Reshaping a nanobody against a DUF4468 domain protein

Target, a DUF4468 domain-containing protein from Prevotellaceae (possibly a single domain of it): MKRILFLLSFALMGVLNMAAQGRVQGSFAPLKGESRVNFDMVFMNIHGMSEADFSTYETDWQKDKPEVVGIFTNDANRTLGDGLTIGHFPDAPYTLKVVVNSVSTKGDYLCDVLLLDAQQHEIARIDALKTRGGVWGTKLNLIKQGAESAGKACGKALKAALKKVGK

Starting nanobody: EVQLVESGGGLVQPGGSLTLSCAASGSTDGINSMAWYRQAPGKKRELVAGITRSGIIHYMDSVKGRFTISRDNAKNSVYLQMNSLRAEDTAVYYCAAIEIVGFDEYEYWGQGTLVTVSS

The two are predicted to dock like this:
């Protein structure tokens, strides 16, 4: 009885760890043949506001947004590793689109990661990646710190999804 | 795990300069941020300066313009250049590293290095 409960506890911990990386739908198999994937990132909600409203409230947002996107992409590529590069590749056949469903006041991100074909049809996704935001500084600095954590999570989740492909 | 080793503390005259160094070893690829904290006798530990892997920097107000934090990601090291030192800068300085994994936050601390500013 103790052995069974212990094994169930380990199995539950393993399931919780996979859920923290988000649920995969569809197949990332098309990326196995690619060295590059185009990148797009959209923000649905920042601090409880639409991006348009947040840009009015925080007038430096549009100036800082390219840096936020670059931080995310750099950390995603670093954790993804060799073989596939996420970047500005408009001629690549696939696009990785990150939908930031929310950014909290502390820079916590909730993201979905979509794989789109050349016609912008969704062929795969990773849902509900949640990451903790930053530890110090201004609201824009916290959003940037959160982008590091979210980018790291995206790269790890994509790497894991690609490992399951091709079996 | 992550281990942090500080160096560079010592005795210096007011107006002088010191460079503190902190080297991280172990499982360092996951470190998001590195920082210097200080604690003077009878006071709470306070953040002096912080820097992220991407180079986002924060200073406490009293050290702005006098202290400079920098980071070498290839060496997993952080540095604090302290100029125009004052008696009130006397404290034990601690290196810290912060790793974010999903929603979990992990903190790693060095043992501290003493900085004494005295004539």

The site on the target centred on a loop from Arg132 to Thr138, which included the nonpolar Val135 and Trp136. Beside it lay a helical surface bearing Ile71, Asn141, Lys144, Gln145, Glu148, Ser149, Lys152 and Lys156, and strands bearing Asp108, Lys130 and Thr131. The nanobody met it mainly through its binding loops, CDR1, CDR2 and CDR3. Residues are numbered sequentially along each chain, not by an antibody scheme. All structures and outcomes here were computed, not measured.

Round 1 made I100Q and E105D in CDR3, and predicted affinity was lower. Binder Ile100 had rested against target Arg132 and Ser149, with a backbone hydrogen bond to Lys152, whereas glutamine only bonded to Ser149. Binder Asp105 preserved the salt bridge to target Arg132, but the nanobody shifted and CDR1 lost hydrogen bonds.

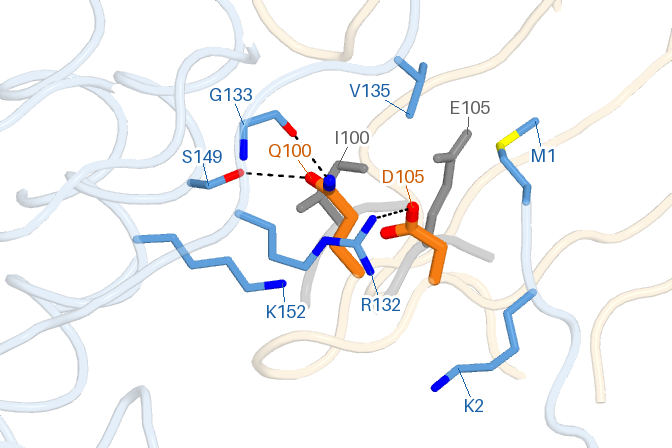
I100Q and E105D near target Arg132, Ser149 and Lys152, with old side chains gray, new ones orange and target residues blue. Here and below, any dashes link polar atoms that lie close in one sampled model; the text follows the consensus of the predictions, so the two can differ.

Round 2 paired H58A with E105D, for a large predicted loss. In CDR2, His58 had lain against target Trp136 and Gly137, and alanine reached only the tryptophan. The salt bridge again survived, but binder Ser33 left target Trp136, and binder Phe103 lost its backbone bond to target Arg132. Poorer coverage of the target loop may explain the result.

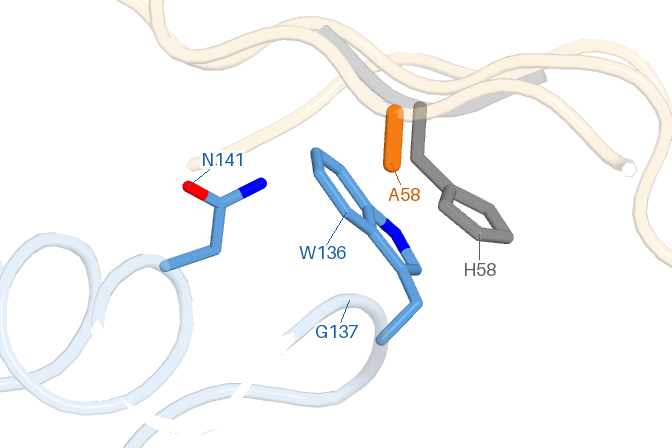
H58A beside target Trp136, Gly137 and Asn141.

With N32H, I51F and R53Y in round 3, predicted affinity was far lower. Binder Asn32 had hydrogen-bonded to target Ser149 and Lys152, binder Ile51 had grazed Trp136, and binder Arg53 had sat against the target's similarly charged Arg78. The variant could not be placed reliably, so its contacts offered no explanation.

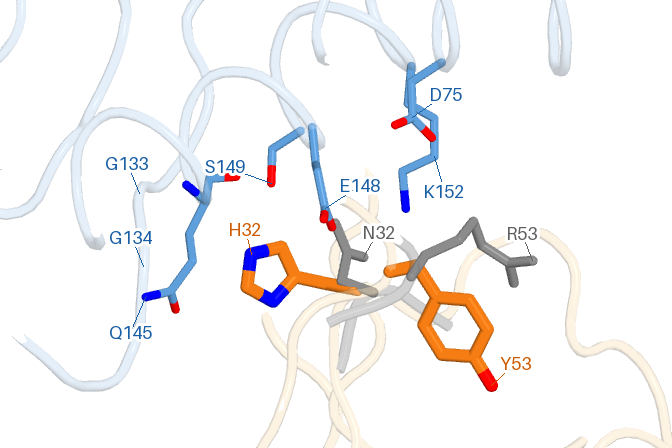
N32H and R53Y overlaid on the earlier pose, near target Asp75, Ser149 and Lys152.

Round 4 tried H58Q and F103H and gave a large predicted loss. In CDR3, Phe103 had spread across target Asp108, Lys130, Thr131 and Arg132. A smaller, more polar ring might cover that surface less well, but no dependable complex emerged to test the idea.

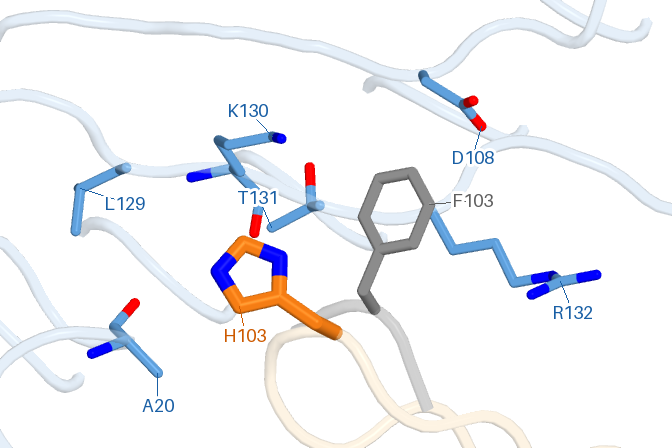
F103H overlaid on the earlier pose, near target Asp108, Lys130, Thr131 and Arg132.

Round 5 combined N32F, S54G and V101E; predicted affinity was higher, making this the best design so far. In CDR1, Phe32 traded asparagine's hydrogen bonds for packing against target Gln145 and Glu148, whose side-chain carbons can support a ring. Binder Gly54 gave up serine's side-chain contacts but kept the backbone bond to Glu148. Binder Glu101 formed a salt bridge with target Lys156, where valine had lacked a steady partner.

The nanobody also moved, bringing its Thr52 onto target Trp136 and its Ile56 onto target Glu148. CDR1 lost backbone hydrogen bonds, while binder Arg53 no longer crowded the charge of target Arg78. No single substitution could be credited.

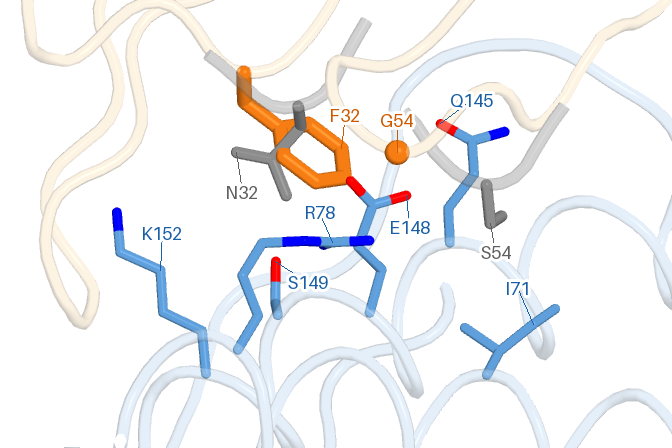
N32F and S54G near target Ile71, Gln145, Glu148 and Ser149.

Round 6 added G54K and I98L to that design, and predicted affinity was much lower. No reliable structure resulted. Lysine may have disturbed the CDR2 backbone where it bonded to target Glu148, or leucine may have fitted target Val135 less well than binder Ile98 had.

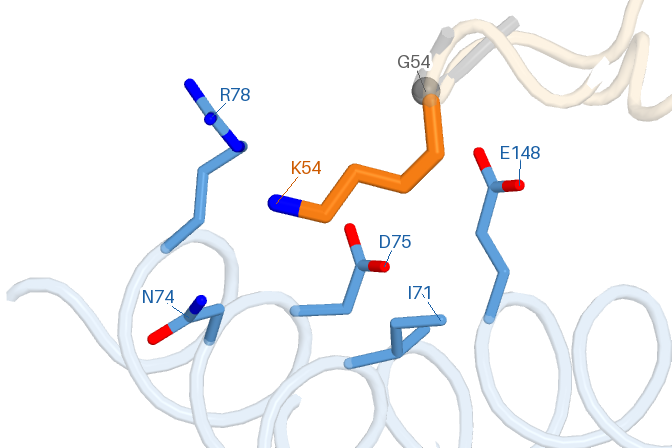
G54K near target Ile71, Asp75, Arg78 and Glu148.

I51M and I56L, in round 7, brought a large predicted loss. Binder Met51 only brushed target Trp136, as isoleucine had. Binder Leu56 still met target Ile71, Lys144 and Gln145 but missed Glu148, and the nanobody shifted, taking its Phe103 off target Asp108 and Thr131. Leucine branches farther from the backbone than isoleucine, so shape may have mattered here as well as hydrophobicity.

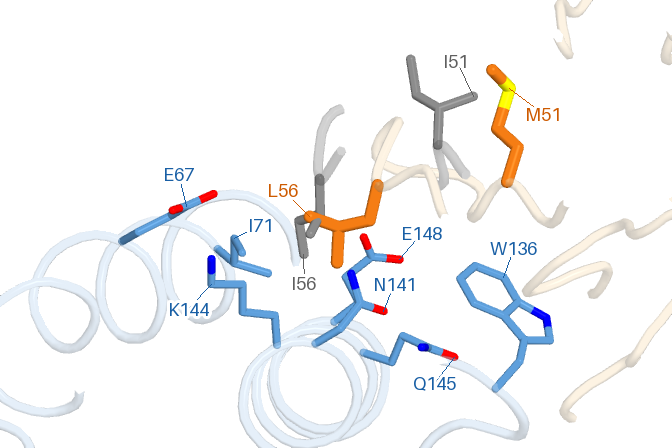
I56L and I51M near target Ile71, Trp136, Lys144 and Glu148.

Round 8 made H58D and F103Y, a predicted gain, and both were carried forward. Binder Asp58 lay against target Trp136 and Gly137, just as histidine had. Binder Tyr103 retained the contacts with target Thr131 and Arg132 and touched Lys130 instead of Asp108. Tyrosine keeps a broad ring while adding a hydroxyl, which may suit this polar patch, but such modest contact changes did not clearly explain the gain.

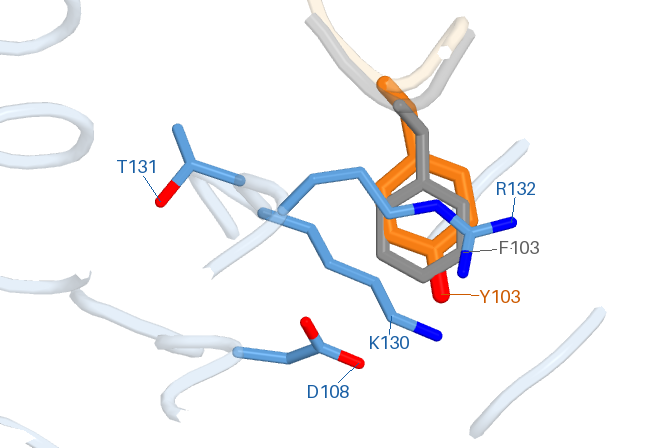
F103Y beside target Asp108, Lys130, Thr131 and Arg132.

After G30N and E105R in round 9, predicted affinity was higher, and the variant became the best design so far. Binder Asn30 hydrogen-bonded to target Lys152, where glycine had no longer made steady contact. Binder Glu105 had by now only skimmed the target. The longer, positive arginine formed a salt bridge with target Asp108, bonded to the backbone of Gly133 and lay along Arg132 and Val135. Together, the new contacts apparently outweighed any repulsion from target Arg132.

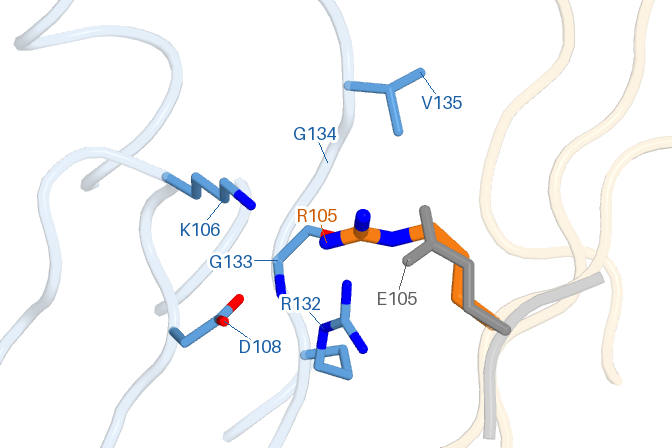
E105R among target Asp108, Arg132, Gly133 and Val135.

Round 10 restored starting residues with D58H and E101V. Predicted affinity was essentially unchanged, and neither was kept. Binder His58 touched the same target residues as aspartate, while the salt bridge to target Lys156 and the bond from binder Asn30 to target Lys152 disappeared. Those links may have been worth little, as exposed polar contacts often are, or the substitutions may have offset each other.

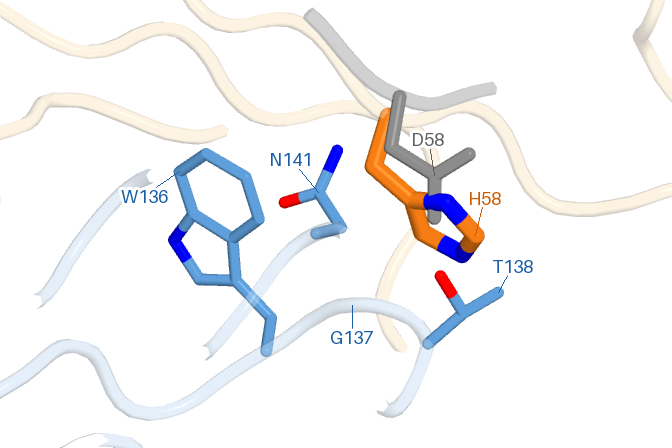
D58H beside target Trp136, Gly137, Thr138 and Asn141.

Round 11 introduced F32Y, S33D and D58Y, with a steep predicted loss. Binder Phe32 had rested on the target helix, and binder Ser33 and Asp58 had both touched target Trp136. New charge or bulk around that tryptophan could have been disruptive, though the variant's placement was too uncertain to tell.

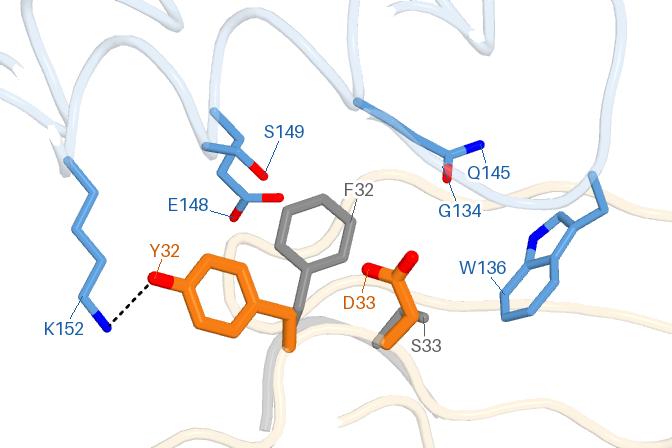
F32Y and S33D near target Trp136, Gln145, Glu148 and Ser149.

I56K and D58R followed in round 12, and predicted affinity was far lower. The complex could not be modelled with confidence. Both substitutions put long, positive side chains into CDR2, and lysine was plausibly a poor replacement where binder Ile56 had nestled against target Ile71 and the positive Lys144.

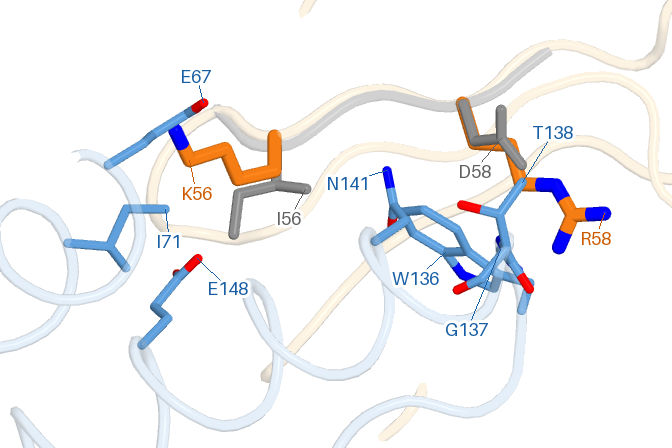
I56K and D58R overlaid on the earlier pose, near target Ile71, Trp136 and Asn141.

Round 13 combined T52Q, I98D and Y103F for a large predicted loss, again without a trustworthy structure. Binder Thr52 had touched target Trp136 and Gln145 and hydrogen-bonded to Glu148, while binder Ile98 had covered target Val135. Phenylalanine had served at binder position 103 before, so the longer glutamine and the charge beside a nonpolar valine were the likelier causes.

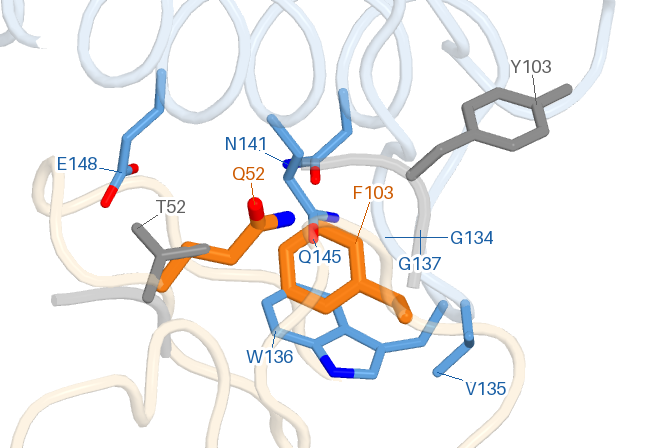
Y103F and T52Q overlaid on the earlier pose, with target Val135, Trp136, Gln145 and Glu148.

In round 14, I56V, G102E and E107W left predicted affinity lower. The shorter binder Val56 missed target Glu148. Binder Gly102 had bonded backbone to backbone with target Arg132; glutamate lost that bond, and neighbouring Tyr103 came away from target Lys130 and Thr131. Binder Trp107 settled against target Val135, and binder Ser33 and Asp58 gained hydrogen bonds to the target loop, but these evidently did not compensate.

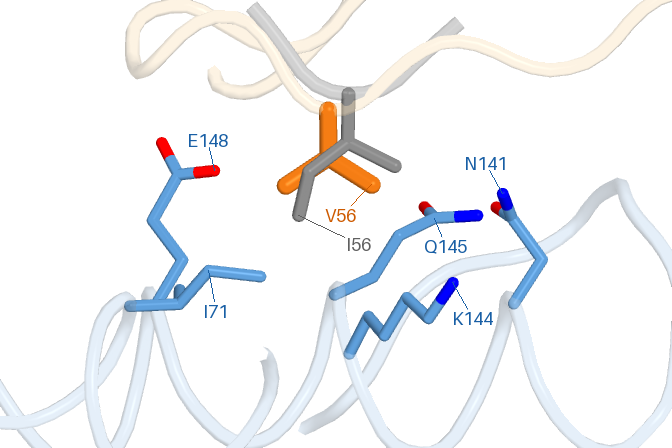
I56V near target Ile71, Lys144, Gln145 and Glu148.

Round 15 made S33L, R53N and E101Y, and the predicted loss was large. Leucine may have crowded target Trp136, and tyrosine could not supply glutamate's salt bridge to target Lys156. Binder Arg53 had made only glancing contact with target Glu148. With no credible binding geometry, the cause stayed unresolved.

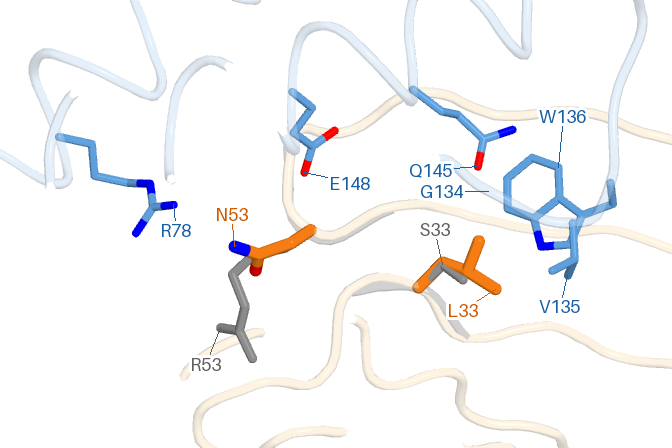
S33L and R53N overlaid on the earlier pose, near target Arg78, Trp136 and Glu148.

The best design overall came from round 9 and carried G30N, N32F, S54G, H58D, V101E, F103Y and E105R. Its interface was modelled with confidence, and its predicted affinity was far higher than that of the starting nanobody.

Its sequence: EVQLVESGGGLVQPGGSLTLSCAASGSTDNIFSMAWYRQAPGKKRELVAGITRGGIIDYMDSVKGRFTISRDNAKNSVYLQMNSLRAEDTAVYYCAAIEIEGYDRYEYWGQGTLVTVSS

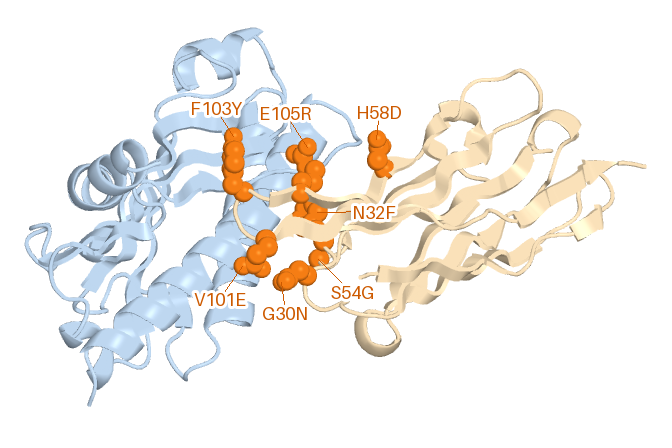
The whole final complex, with the target pale blue, the binder pale orange and side chains that differ from the start as orange spheres.

Against this target, the predictions favored a binder that surrounded the central loop while holding the helix and strands beside it. Around target Val135 and Trp136, that meant small residues at binder positions 33 and 52, the nonpolar Leu47 and Ile98, and aspartate or histidine at 58. Against the helical surface, they favored binder Phe32, Gly54 with its backbone bond to target Glu148, and isoleucine at 56. In CDR3, they favored Ile100 and Gly102 against target Arg132, a broad aromatic ring at 103, and arginine at 105 reaching target Asp108. The links from binder Asn30 and Glu101 to the target's lysines appeared less essential.

The predictions argued against bulky replacements around target Trp136, charge at binder positions 56 and 98, and even conservative swaps of binder Ile56. Because the substitutions were always tested in groups, each of these preferences remained an inference.